Student: The target is a DUF211 domain-containing protein from unclassified Candidatus Bathyarchaeota: MVKKGIRHIVLDVLKPHQPGLPEFAEYICELKEVNRADVSLIEMDERTDSLKVVIDGNSVNFENLKEHISKIGAVIHSVDQVIVEEYPSRQQ

The starting nanobody, numbered sequentially along its chain, is: QVQLQESGGGLVQAGGSLRLTCALSERTSSLFALGWFRQPPGKEREFVASLFVKFGVTHYTDSVKGRFTISRDNAENTLYLQMNSLKTEDTAVYYCAAAPRGGKLRGGEAAYWGQGTQVTVSS

Predicted structure:
Amino acid sequence: MVKKGIRHIVLDVLKPHQPGLPEFAEYICELKEVNRADVSLIEMDERTDSLKVVIDGNSVNFENLKEHISKIGAVIHSVDQVIVEEYPSRQQ
Amino acid sequence: QVQLQESGGGLVQAGGSLRLTCALSERTSSLFALGWFRQPPGKEREFVASLFVKFGVTHYTDSVKGRFTISRDNAENTLYLQMNSLKTEDTAVYYCAAAPRGGKLRGGEAAYWGQGTQVTVSS
């Protein structure tokens, strides 16, 4: 059986200043389906950080990711890239 | 390096309440994440609740939302699980877990674990 899943997704995220980027990246990686989180500060204003968030994982569930991020008061402003891969269910 | 010890388990009637306590060998503020897992009879260990220390946010598995509350006391080096409106399905061995920075809590890997405390809910 062949399965499809999100392997790579790039987000534009608006986040409160604290906690900072190292903690936020580790928080994203708590999701079981997430293997790597690459978080870059793009712009900041008085209240928020605008971030580029690159996530690699196995069959990433976007609604689960959105909920996870929203719990800390961050919002997904846009989805800028998505890579979906097809793979055999018994491999990988 | 982080030692954890659960207490407060026991036998309780359905609809009742229990508070589990997890004593840690260090302050809860030094950790990235704290959590509770459970292993029902004949089943795999499953996630119950987590607390992400610096963010001050909590997560719960759907079956316990609104009934269970995870909390911590940094001064006492203690993690709690308040369990209200208990159901027979909540019968399990409950484990506390901790993850330092760089560690992972959810998924049942690479975290420090307690030995577990039995919770039995009778009808």

Tutor: Every structure and outcome here is a computed prediction, with no binding measurements behind it.

Student: Binder F32 in CDR1 lies against target E26, Y27 and E30, and F52 in CDR2 against Y27 and E30. True or false: F32P+F52D is predicted to favor binding.

Tutor: False; predicted binding falls sharply, and no reliable pose emerges. Losing both rings probably strips cover from Y27, and aspartate brings negative charge near E30, but the edits' effects can't be separated.

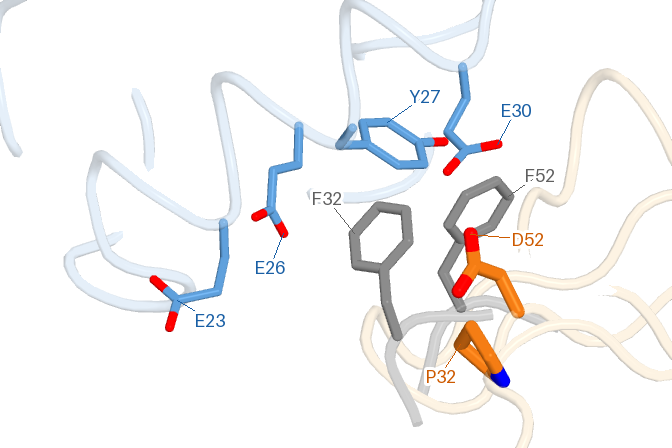
F32P+F52D near target E26, Y27 and E30, with old side chains gray, new ones orange and target residues blue. The close-ups each come from a single predicted structure, whose polar contacts are dashed; the text goes by what most predictions agree on, which may be fewer bonds.

Student: Binder R106 in CDR3 hydrogen-bonds through its backbone to target E30. Say we make R106Q: predicted gain, loss or no real change?

Tutor: A large loss, with no dependable pose. Glutamine keeps the backbone, so that bond doesn't explain it. Perhaps the positive charge matters beside this acidic surface.

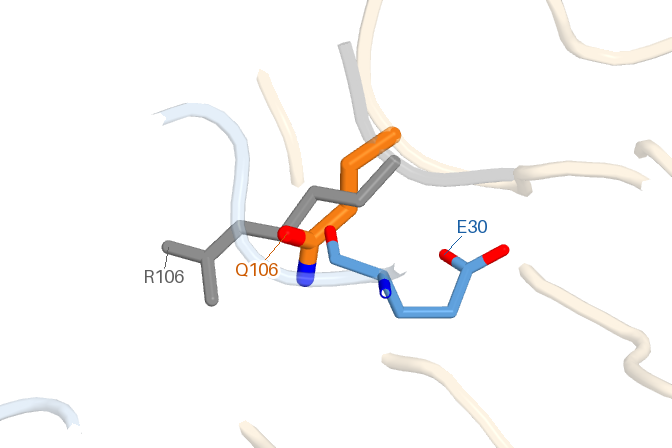
R106Q near target E30, overlaid on the earlier pose.

Student: Binder K54 in CDR2 touches target P19 and forms a salt bridge with E23, while F32 covers E26, Y27 and E30. With F32N+K54R, would the modelled binder hold on more firmly?

Tutor: No, much less firmly, and its placement is uncertain. Arginine preserves the charge, so I suspect the lost ring, though either edit could be responsible.

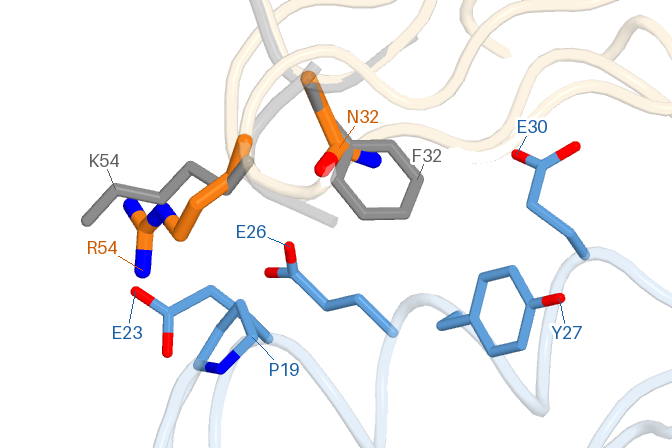
F32N+K54R near target P19, E23, E26, Y27 and E30, overlaid on the earlier pose.

Student: I only have budget for predicted improvements. Does K54N+T58S qualify? It replaces that lysine and binder T58, whose backbone hydrogen-bonds to target K71.

Tutor: It qualifies; predicted binding goes up, making this the running best. N54 still touches P19 and E23, with a hydrogen bond replacing the salt bridge, and S58 keeps the K71 bond. Binder F32 and R101 gain packing on E23, while V57 leaves Y27. Shorter side chains may let the loops settle closer, but neither edit can take sole credit.

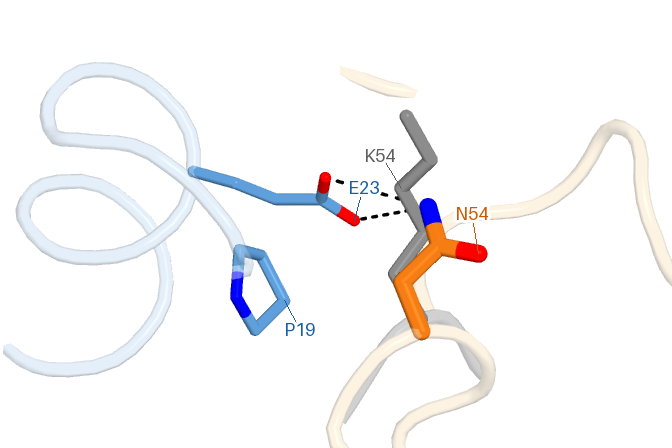
K54N beside target P19 and E23.

Student: Binder F55 in CDR2 nestles among target P19, E23, F24, Y27 and I72, and L105 in CDR3 bonds through its backbone to E30. True or false: F55L+L105F should improve on the running best in the predictions.

Tutor: False; it does far worse, with no trustworthy pose. Leucine may underfill that largely hydrophobic patch, or the ring at 105 may crowd its loop.

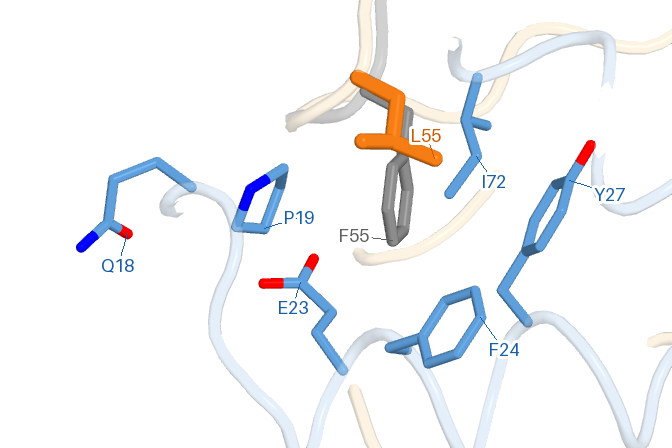
F55L among target P19, E23, F24, Y27 and I72, overlaid on the earlier pose.

Student: Binder H59 in CDR2 hydrogen-bonds to target Y27 and rests on K71. What is predicted for H59Q: gain, loss or no real change?

Tutor: A large loss. Glutamine keeps both contacts and adds a hydrogen bond to target H68, and binder V57 reaches K71, but S58 loses its backbone bond to K71. That bond may be worth more than the additions, though the contacts hardly explain so steep a drop.

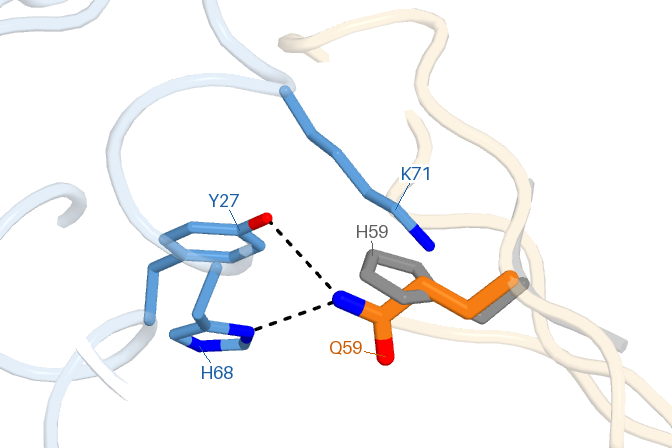
H59Q beside target Y27, H68 and K71.

Student: Binder N54 touches target P19 and hydrogen-bonds to E23. Would N54I give a firmer predicted hold?

Tutor: No, a weaker one. Isoleucine touches both residues, but its side chain can't hydrogen-bond. Binder F32 slips off E23 and E30, and F55 off F24. New contacts from V57 to Y27, H59 to H68 and K104 to the V34 backbone apparently don't compensate. E23 seems to prefer a polar partner.

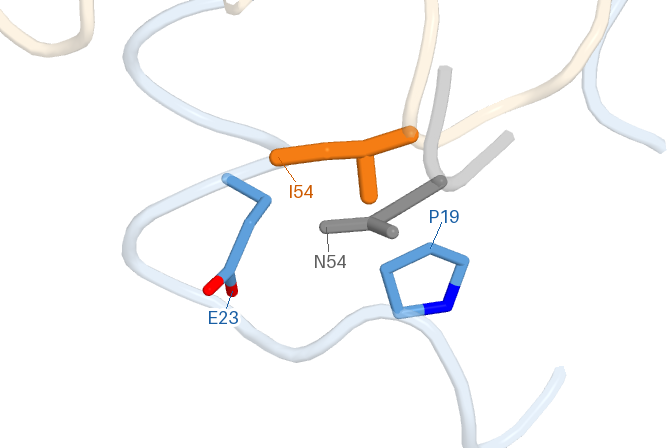
N54I beside target P19 and E23.

Student: Binder F32 now lies across target E23, E26, Y27 and E30. Does F32Y earn a place in my budget?

Tutor: It doesn't; predicted binding drops steeply. Tyrosine hydrogen-bonds to E30 and the E26 backbone, but no longer packs against E30, and binder S58 loses its bond to K71. Accommodating the hydroxyl may shift the whole binder, so extra hydrogen bonds need not help.

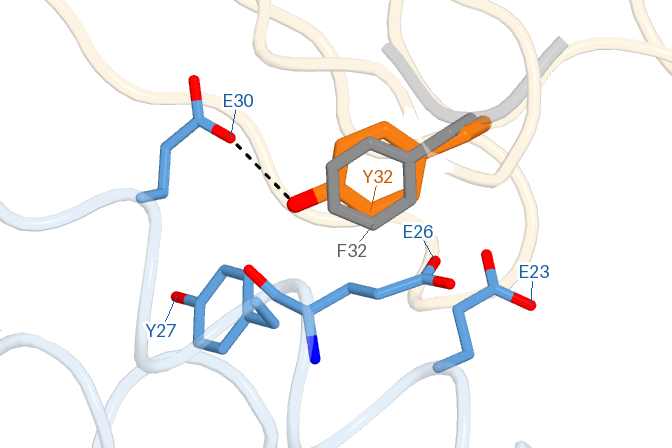
F32Y beside target E23, E26, Y27 and E30.

Student: Back to binder F55, set among target P19, E23, F24, Y27 and I72. True or false: F55R is expected to favor binding.

Tutor: False; it is strongly disfavored, and the binder finds no convincing position. Although E23 is nearby, burying a charge among mostly hydrophobic neighbors is probably costly.

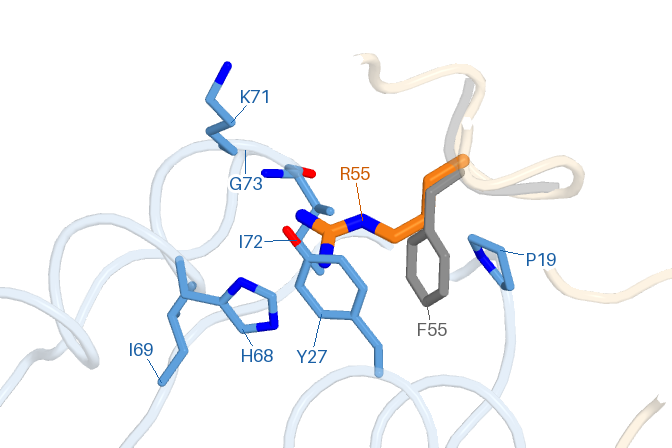
F55R near target P19, Y27, K71 and I72, overlaid on the earlier pose.

Student: Binder H59 contacts target Y27 and K71, while K104 in CDR3 rests on E30 and hydrogen-bonds to the C29 backbone. Say we make H59W+K104E: predicted gain, loss or neither?

Tutor: A large loss, leaving the pose unresolved. Tryptophan may be too bulky, and glutamate may repel E30; either could suffice.

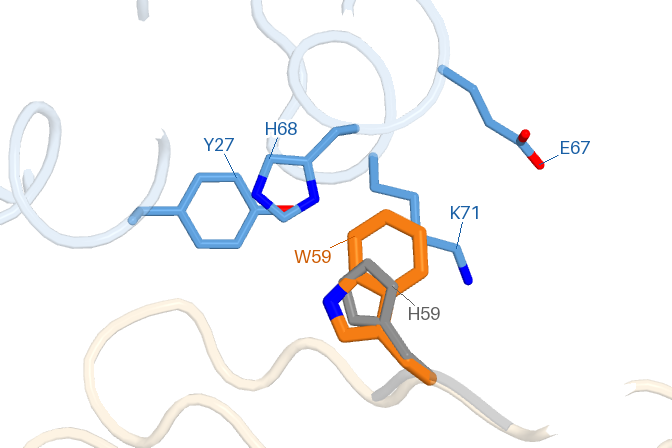
H59W near target Y27, H68 and K71, overlaid on the earlier pose.

Student: Suppose only that lysine changes, beside target C29 and E30. With K104F, would the modelled binder hold on more firmly?

Tutor: Yes, more firmly, and this becomes the running best. F104 packs against C29, giving up the lysine's hydrogen bond and E30 contact, while binder R106 now bonds to the C29 backbone. The ring plausibly adds nonpolar contact while arginine takes over the polar job.

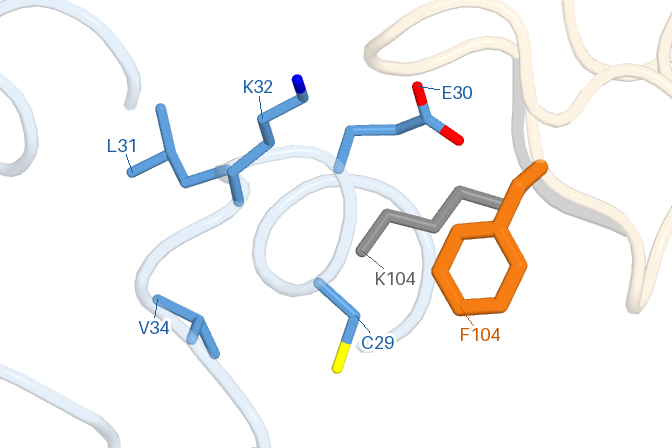
K104F beside target C29, E30, L31, K32 and V34.

Student: Binder F55 sits in the patch around target F24, Y27 and I72, and the S58 backbone bonds to K71. Is F55R+S58E worth my budget?

Tutor: It isn't; predicted binding falls a long way, with no credible pose. F55R already does badly alone, so this says little about S58E, except that it offers no rescue.

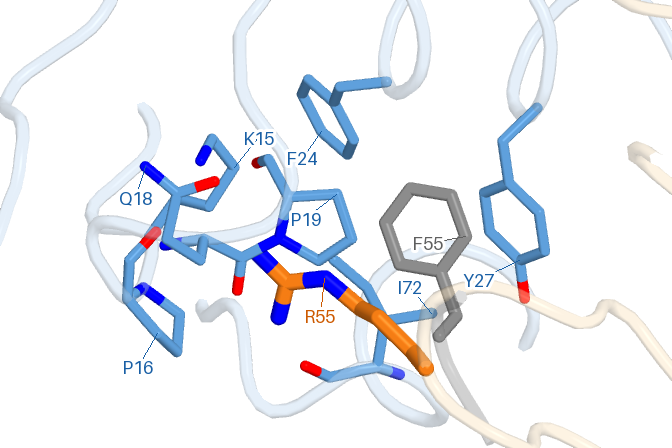
F55R near target P19, F24, Y27 and I72, overlaid on the earlier pose.

Student: Binder F32 spans target E23, E26, Y27 and E30, and F104 touches C29. True or false: F32R+F104W is predicted to favor binding.

Tutor: False; it fares far worse and has no settled placement. Arginine might pair with the glutamates yet fail to replace the flat ring, or tryptophan might be oversized at 104.

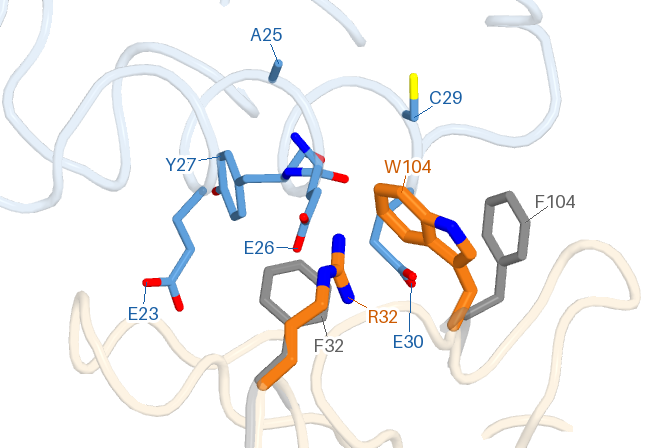
F32R+F104W near target E23, E26, Y27, C29 and E30, overlaid on the earlier pose.

Student: Binder G103 in CDR3 only grazes target E30. With G103E, is the forecast gain, loss or no real change?

Tutor: A large loss, with no reliable pose. So slight a contact doesn't account for it. The loop may need glycine's flexibility, or the acidic surface may repel the new charge.

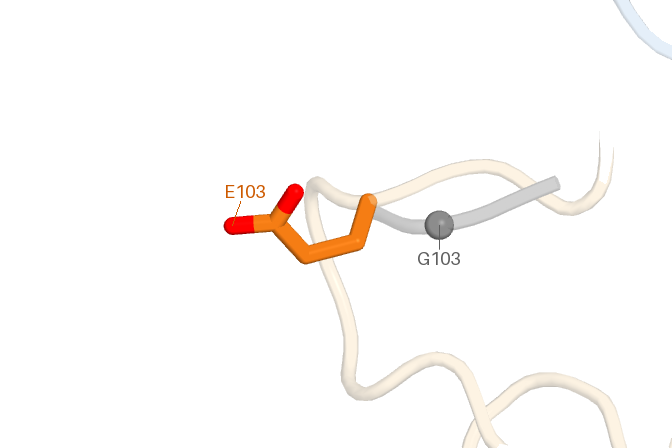
G103E, with no target residue close enough to be drawn.

Student: Binder F32 and F55 both touch target E23 and Y27, with F55 also reaching P19, F24 and I72. Would F32M+F55A strengthen the predicted grip?

Tutor: No, it weakens it greatly, and the binder's position is uncertain. Both replacements are nonpolar, which suggests that size and shape also matter at one or both sites.

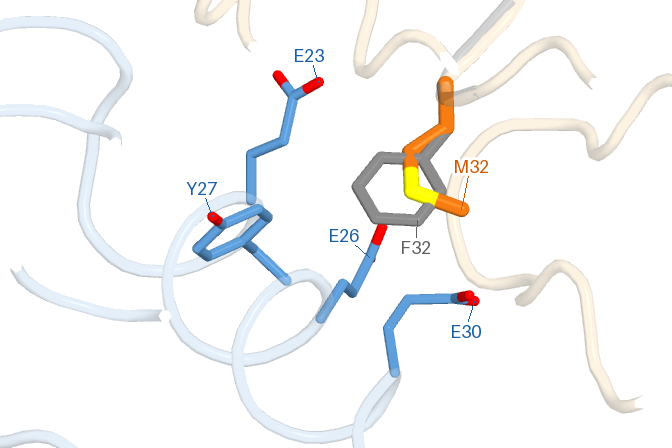
F32M near target E23, E26, Y27 and E30, overlaid on the earlier pose.

Student: Binder N54 leans on target E23 and hydrogen-bonds to it. Does N54Y qualify as a predicted improvement?

Tutor: It doesn't; predicted binding drops sharply, without a dependable pose. Tyrosine can donate a hydrogen bond, but its rigid ring probably can't place the hydroxyl where asparagine's amide sits.

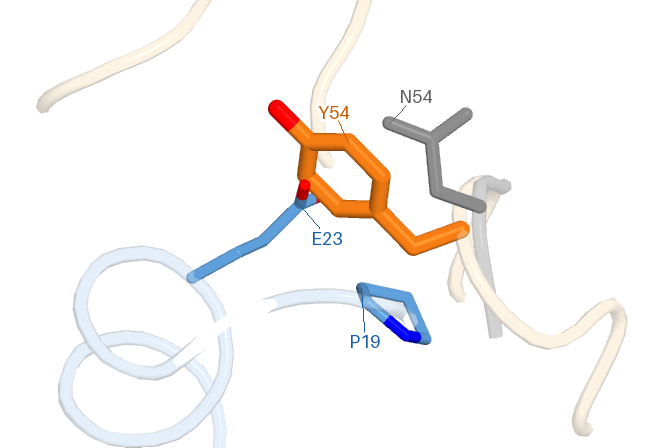
N54Y near target P19 and E23, overlaid on the earlier pose.

Student: Which design comes out best overall?

Tutor: The one carrying K54N+T58S+K104F, which has a confidently modelled interface and is predicted to bind far better than the start: QVQLQESGGGLVQAGGSLRLTCALSERTSSLFALGWFRQPPGKEREFVASLFVNFGVSHYTDSVKGRFTISRDNAENTLYLQMNSLKTEDTAVYYCAAAPRGGFLRGGEAAYWGQGTQVTVSS

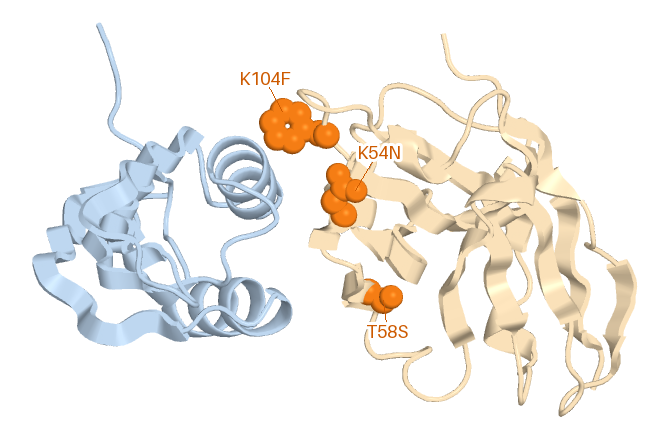
The final complex, with the target pale blue, the binder pale orange and the changed side chains as orange spheres.

Student: So what does this target want from a binder?

Tutor: The predictions favor phenylalanines against its helical face: binder F32 and F52 around target Y27 and E30, F55 in the patch formed by P19, F24, Y27 and I72, and F104 on C29. The evidence is most direct at 32, 55 and 104, since F52 changes only alongside another edit.

Around those rings, they favor compact, polar N54 against target E23, with H59 and the S58 backbone meeting K71. In CDR3, binder R101 forms salt bridges with E23 and E26, and the backbones of G102, L105 and R106 bond to E26 or E30. R106 also reaches the target backbone at C29, L31 and V34, and both it and G103 appear worth keeping.

They disfavor replacing F32 or F55, putting isoleucine or tyrosine at 54, making CDR3 more negative, and adding hydrogen bonds at the expense of the backbone bond to K71.